# Replacements across a nanobody interface on a DUF3168 domain-containing protein

## The site and the starting nanobody

The chemical problem here is a mixed surface. Large aromatic and aliphatic side chains sit beside exposed backbone polar groups, side-chain amides and acids, so a binder must cover the greasy parts without leaving the polar groups unpaired. The target is a DUF3168 domain-containing protein, and the binder is a nanobody. Both the structures and the binding outcomes described here are computed, not measured.

Target sequence: MIRLEVIKNALLGISSNVYHYAAPPNQTPPYIVWGEDGAHDFVAGNKHMEQAYQGTLDLYTTQENDPLMTSIPNALNDTEVAWYLNSVQYEEDTKLIHYEWVFEV

Starting nanobody sequence: QVQLVESGGGLVQAGGSLRLSCAASGNIGSYNIWGWYRQTPGSQRELVATILINSRYGAGNTNYVDSVKGRFTISGDNAKNTVYLQMSSLKPEDTAVYYCNLISQDLASNNADQYWGQGTQVTVSS

Co-folded model of the target and the binder:
């Protein structure tokens, strides 16, 4: 999927700890997990329209000032991907701060 | 351009209550994540609570760290660009400097700006 490869490649440009759907057990923070909501086809007249994807991108970190909190949206801006930060929360089980962005390609 | 002003800190006996306020001056976006953090000397800032406030739909999801659930309540006033932290059943362990945080967004601009207040001291005596 060429459009999803854009997200993956942008994230790999700023971190090596980038995982699709799930991180390995005991992954050392900071790490990034991303995933899509699936593909949607449009049909206009007798031709298929370009597919669109929506998904989430999650940063898990021990520090509220982690540089990745800035680097992630900057990387997405370079790719023309629409995004917004959807939540900031503390994950009690892992003792990590969790930032969640929503994106659309 | 946005400045956050915290107020409402002070000295209180254990079991008491305080209400913190944080007001934003200047223009903020329409899709905002507000947070309260706290810090003791020698430690990193700790997230306490967050609230999502959408200018069209009002307050949305709240999140709390376990140590304050049931005792602290985060809330907001859209018209005043202000969030509150109602703290009840205070314990000496809640003693810290409390900081207001705002992540301010306009969904159309693909942009988010982060702001911090200068902090307000909360001291809970036993």
């Amino acid at each position: 999927m060429i459009r999803l490869e854009v997200i993956k490649n942008a994230l790999l440009g700023i971190s090596s700890n980038v995982y699709h759907y799930a991180a390995p057990p005991n992954q050392t923070p900071p790490y990034i997990v991303w995933g899509e909501d699936g593909a949607h086809d449009f049909v206009a007249g007798n031709k298929h329209m370009e597919q669109a994807y929506q998904g989430t991108l999650d940063l898990y970190t021990t520090q509220e000032n982690d540089p990745l909190m800035t680097s992630i949206p900057n990387a997405l801006n370079d790719t023309e991907v629409a995004w917004y930060l959807n939540s900031v929360q503390y994950e009690e089980d892992t003792k990590l701060i969790h930032y969640e962005w929503v994106f659309e390609v | 351009q946005v400045q956050l002003v915290e107020s409402g800190g002070g000295l209180v006996q254990a079991g008491g209550s305080l209400r913190l306020s944080c007001a934003a001056s200047g223009n903020i976006g329409s899709y905002n994540i507000w947070g309260w953090y706290r810090q003791t000397p020698g430690s990193q800032r700790e997230l306490v609570a967050t609230i999502l406030i959408n200018s069209r739909y009002g307050a949305g999801n709240t999140n709390y760290v376990d140590s304050v659930k049931g005792r602290f309540t985060i809330s907001g006033d859209n018209a005043k660009n202000t969030v509150y932290l109602q703290m009840s059943s205070l314990k000496p362990e809640d003693t810290a400097v409390y900081y207001c945080n705002l992540i301010s967004q306009d969904l159309a601009s693909n942009n988010a700006d982060q702001y911090w207040g200068q902090g307000t001291q909360v001291t809970v005596s036993s």

Numbering simply counts along each chain and follows no antibody scheme.

On the target, the strand residues W83, Y84, L85, N86, S87 and V88 form the centre of the site. The helix residues M69, P73 and N77 lie on one side of the modelled contact, and the acids E64 and E92 add negative charge. In the starting model, the nanobody's CDR1 and CDR2 meet L85 to V88, while its CDR3 covers W83, Y84 and L85 and reaches N77. Each round below is compared with the best design so far, called the reference.

## CDR1 over Y84 to V88

The first round makes the replacement Y31W in CDR1. Y31 packs against target Y84 and hydrogen-bonds to N86. Against the reference, Y31W likely loses on predicted binding, and the reference stays. The model does not place W31 with confidence, so its contacts cannot settle the matter. Tryptophan lacks tyrosine's hydroxyl, and losing the bond to N86 may contribute.

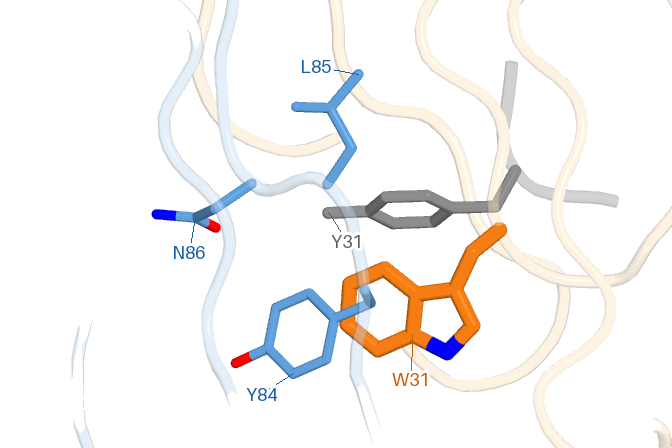
Close-up of Y31W near target residues Y84, L85 and N86, with the old side chain gray, the new one orange and the target blue. These views use one predicted model apiece and draw its polar contacts as dashes; the text goes by what most predictions agree on, which may be fewer bonds.

The next round pairs I33M in CDR1 with N111T in CDR3. I33 packs on L85, S87 and V88, whereas N111 only grazes W83. The double variant's predicted affinity for the target increases, and it becomes the reference. M33 keeps its three neighbours and adds N86, perhaps because methionine is longer and more flexible. T111 still just brushes W83. Nearby, L47 now reaches Y90 and L52 reaches N86, while Y31 loses its bond to N86. The two replacements are not separated, so neither earns the credit alone.

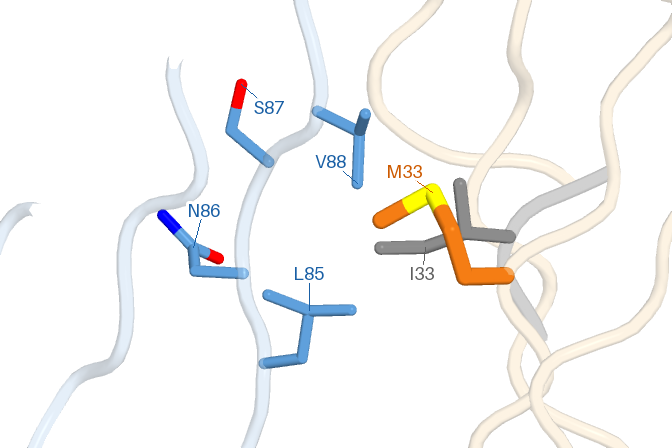
Close-up of I33M beside target residues L85, N86, S87 and V88.

## CDR2 and its neighbours

Two tyrosines enter together in L52Y, in CDR2, and Q105Y, in CDR3. L52 packs on N86. Q105 packs on Y84 and L85, and its side chain hydrogen-bonds to the backbone of L85. L52Y with Q105Y vs. the reference, in predicted binding: a large advantage to the reference, which is kept. Neither tyrosine is placed confidently. Bulk at either position, or loss of the Q105 amide, could be to blame, and the round cannot say which.

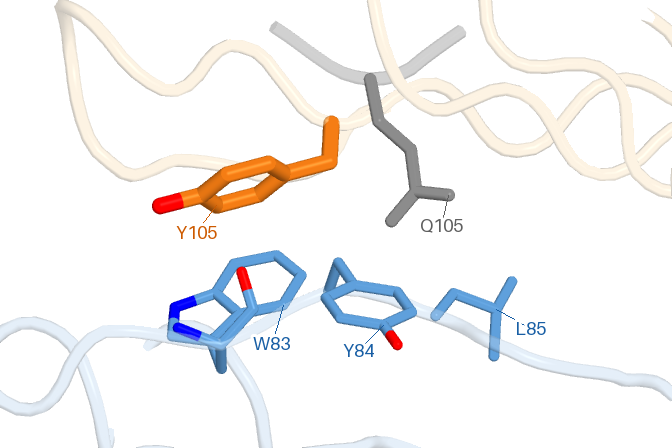
Close-up of Q105Y near target residues W83, Y84 and L85.

Y31M and T50F follow as a pair. Y31 packs on Y84. T50, in CDR2, packs on V88, and its side chain hydrogen-bonds to that residue's backbone. Against the reference, the pair likely loses on binding by a wide margin, so the reference is unchanged. Again, neither new side chain has a trustworthy position. Phenylalanine cannot make the hydrogen bond that T50 makes, which is a plausible part of the cost, though Y31M is not ruled out.

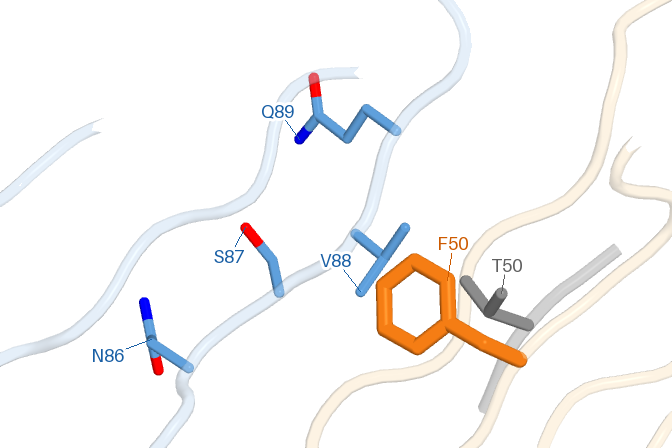
Close-up of T50F near target residues N86, S87, V88 and Q89.

## CDR3 against W83 and the helix residues

A112I enlarges a small CDR3 side chain that packs on W83. The A112I variant's affinity for the target is predicted to increase greatly, and it becomes the reference. I112 covers W83 and also reaches P73, while Q114 gains contact with M69. There is a price: N110 loses its side-chain bonds to N77 and the backbone of V81, along with its packing on W83. The added nonpolar surface probably outweighs those losses.

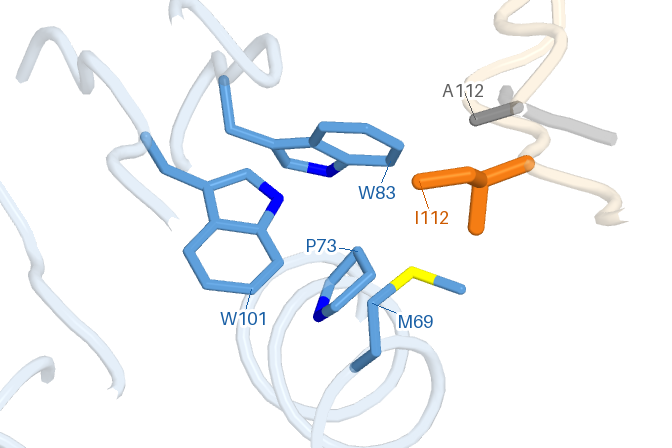
Close-up of A112I among target residues M69, P73, W83 and W101.

T111K puts a long, charged side chain where T111 only skims W83. T111K vs. the reference, in predicted binding: a large advantage to the reference, which carries on. K111 makes no lasting contact with the target. Around it, Q105 shifts from L85 towards W83, N110 regains packing on W83, and L52 loses N86. A charge with no partner in the model is a likely reason.

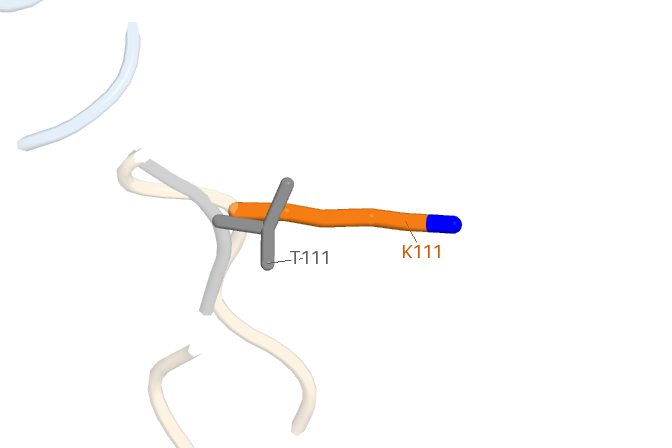
Close-up of T111K, with no target residue close enough to be drawn.

Q114Y comes next, also in CDR3, where Q114 packs on M69. Against the reference, Q114Y likely loses on predicted binding, so Q114 is retained. Y114 still packs on M69 and even adds a side-chain hydrogen bond to its backbone, and M33 regains N86. However, I103 gives up its own packing on M69. The larger ring may displace it, but the contacts do not fully explain the result.

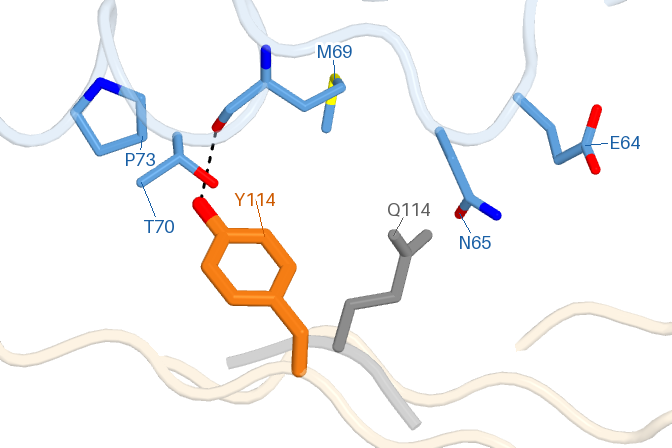
Close-up of Q114Y near target residues E64, N65, M69, T70 and P73.

N110Q lengthens an amide side chain by one carbon. In the reference, N110 holds N77 only through a hydrogen bond from its own backbone. The N110Q variant's predicted affinity increases, and it becomes the reference. Q110 keeps that backbone bond, while its side chain bonds to N77 and to the backbones of V81 and W83 and packs on W83. The extra length probably lets the amide reach these partners again now that I112 is present.

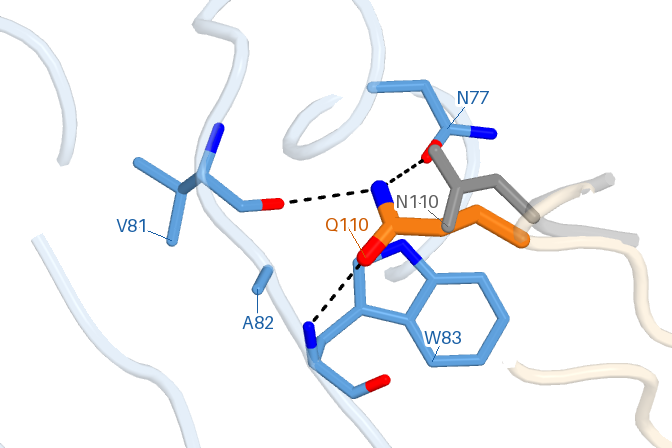
Close-up of N110Q among target residues N77, V81, A82 and W83.

## CDR1 and CDR2 revisited

Y31Q exchanges an aromatic ring for a shorter amide. Y31 packs on Y84 in the reference, without the bond to N86 seen at the start. Y31Q vs. the reference, in predicted binding: about a tie, so the reference is not replaced. Q31 touches Y84 and L85 only lightly, and L107 loses Y84 as well. The packing by Y31 therefore appears to contribute little.

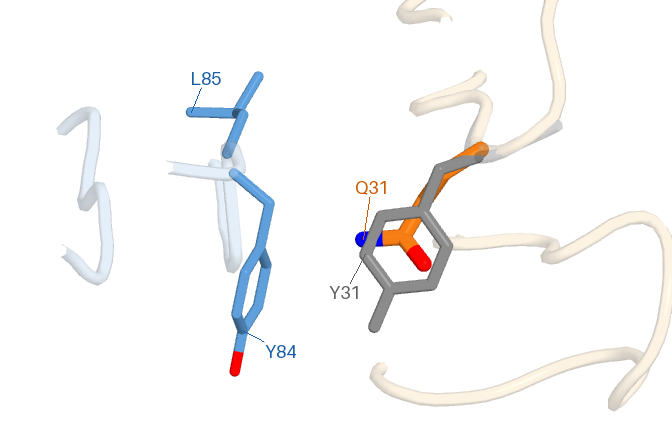
Close-up of Y31Q near target residues Y84 and L85.

T50I tests position 50 by itself. T50 packs on V88 and bonds through its side chain to the V88 backbone. Against the reference, T50I likely loses on binding by a large margin, and T50 stays. I50 still packs on V88 but cannot make the hydrogen bond. That loss is the likeliest reason, although M33, L52 and N63 also lose contacts with L85, N86 and Q89 respectively.

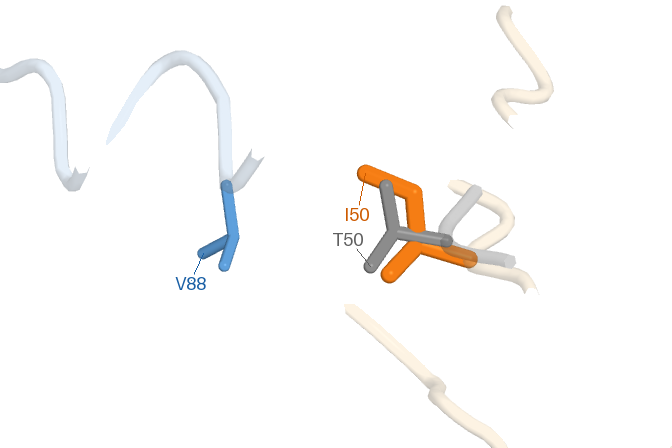
Close-up of T50I beside target residue V88.

Y31W returns, now in the improved background, where Y31 packs on Y84 alone. The Y31W variant's affinity is predicted to be maintained, at about the reference's level, so the reference is left as it is. W31 also packs on Y84, which suggests that one aromatic ring simply stands in for another.

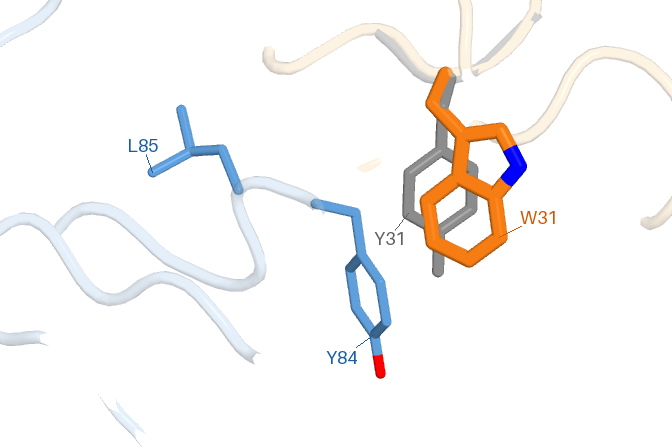
Close-up of Y31W, in the later background, near target residues Y84 and L85.

Y31G removes the side chain altogether, and with it the packing on Y84. Y31G vs. the reference, in predicted binding: roughly a tie, and the reference remains. G31 has no steady contact with the target. Elsewhere, Q110 trades its side-chain bonds to N77 and the V81 backbone for one to the W83 side chain, and W116 loses a bond to N65. The near-equal result fits a minor role for this side chain.

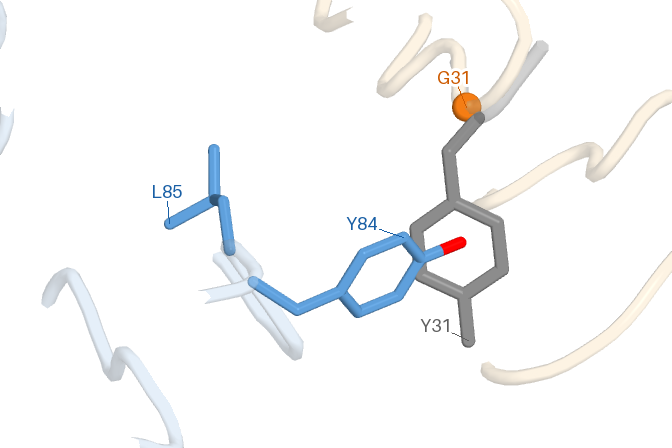
Close-up of Y31G near target residues Y84 and L85.

## CDR3 from N77 to L85

Q110D swaps the long amide for a shorter acid. Q110 bonds to N77 through both backbone and side chain, bonds to the V81 and W83 backbones, and packs on W83. Against the reference, Q110D likely loses on predicted binding, so Q110 is kept. D110 retains only the backbone bond to N77, although I112 gains M69 and T70. Shorter reach and added negative charge are both plausible causes.

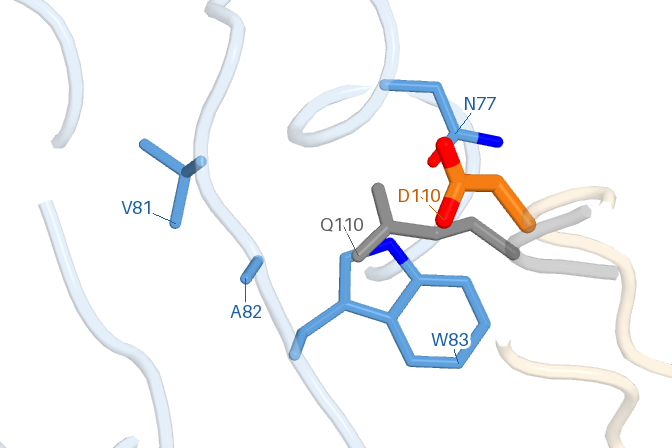
Close-up of Q110D among target residues N77, V81, A82 and W83.

L107A and T111S are made together. L107 packs on Y84, and T111 lightly touches W83. The double variant's affinity is predicted to decrease, and the reference holds. A107 no longer makes steady contact with the target, while S111 touches W83 much as T111 does. Lost nonpolar packing on Y84 is a reasonable suspect, but the round does not isolate it.

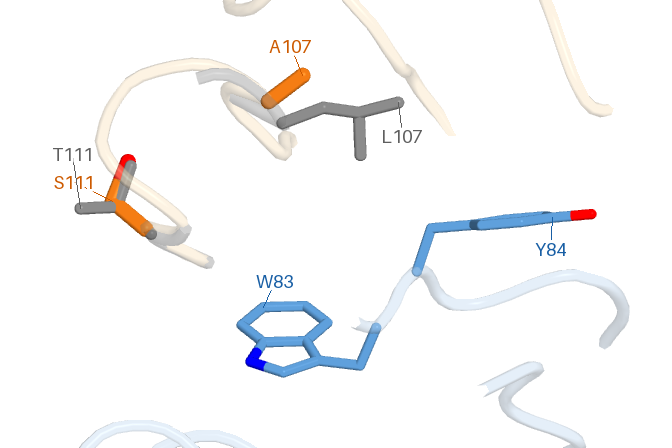
Close-up of L107A and T111S near target residues W83 and Y84.

T111L places a larger, nonpolar side chain at the same light contact with W83. T111L vs. the reference, in predicted binding: advantage to the reference, which is retained. L111 also just grazes W83, so its added nonpolar surface gains no firm contact. The contacts alone do not explain why it should do worse.

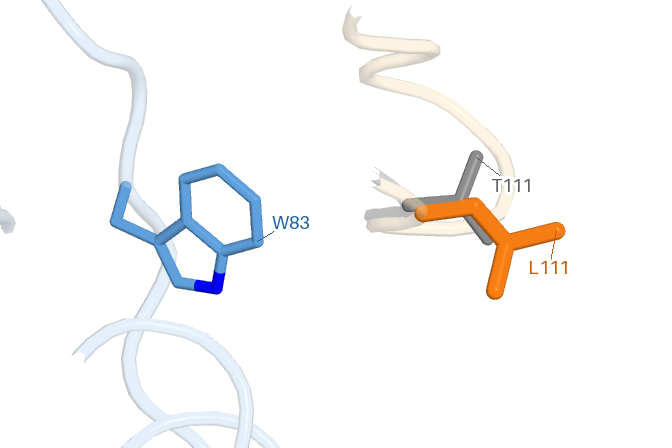
Close-up of T111L beside target residue W83.

I103V trims one CDR3 side chain while I112Y enlarges another. I103 packs on M69 and L85, and I112 on P73 and W83. Against the reference, the pair likely loses on binding by a wide margin, so both isoleucines stay. V103 loses M69. Y112 gains contacts with M69 and L85 and a side-chain bond to the M69 backbone, but Q110 loses its side-chain bonds to N77 and the V81 backbone. That lost polar network may outweigh the gains, though neither replacement can be blamed alone.

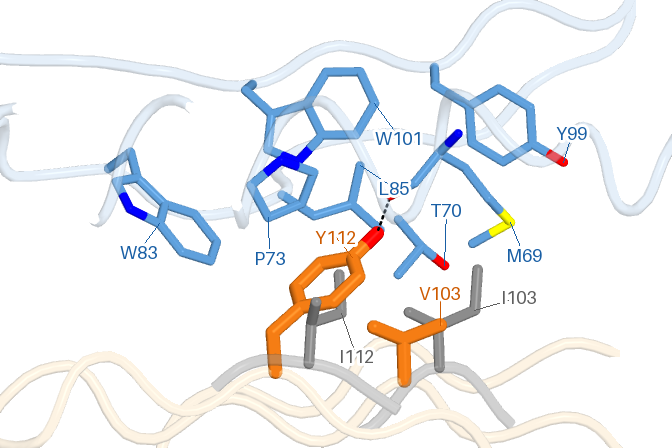
Close-up of I112Y and I103V near target residues M69, T70, P73, W83, L85, Y99 and W101.

## The resulting interface

The best design overall carries I33M, N110Q, N111T and A112I, and is predicted to bind far better than the starting nanobody. Confidence in its modelled interface is moderate.

Final nanobody sequence: QVQLVESGGGLVQAGGSLRLSCAASGNIGSYNMWGWYRQTPGSQRELVATILINSRYGAGNTNYVDSVKGRFTISGDNAKNTVYLQMSSLKPEDTAVYYCNLISQDLASQTIDQYWGQGTQVTVSS

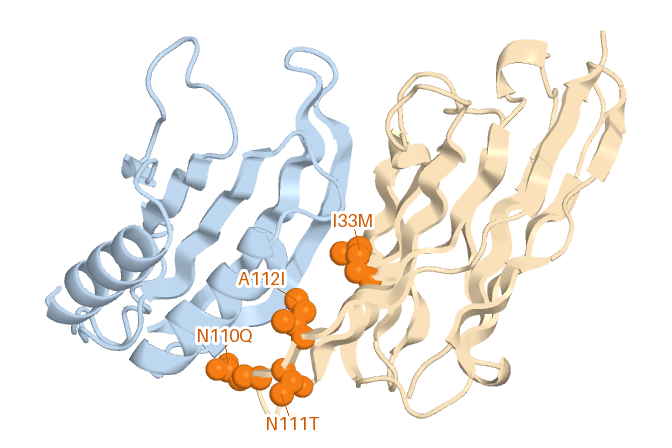
The whole final complex, with the target pale blue, the binder pale orange and the side chains that differ from the start shown as orange spheres.

## What this target wants from a binder

The predictions favor a CDR3 that combines nonpolar cover with a precise amide. At position 112, isoleucine suits W83 and P73 better than alanine does; tyrosine fared badly there, but only alongside I103V. At position 110, glutamine is preferred to both asparagine and aspartate, in keeping with its reach to N77 and the backbones of V81 and W83. Glutamine is also favored over tyrosine at position 114, beside M69.

In CDR2, position 50 wants threonine: a small side chain that both packs on V88 and bonds to its backbone. Isoleucine alone is predicted to be much worse, so nonpolar contact is not enough. In CDR1, methionine at position 33 is a sensible choice over L85 to V88, although its benefit was seen only together with N111T. Position 31 is tolerant in the improved background, where tryptophan, glutamine and glycine all perform about as well as tyrosine.

Position 111 favors threonine over lysine or leucine, and a long charged side chain there is best avoided. Leucine at 107, isoleucine at 103, and the original L52 and Q105 are prudent to keep, but their replacements were tested only in pairs, so their individual worth remains uncertain.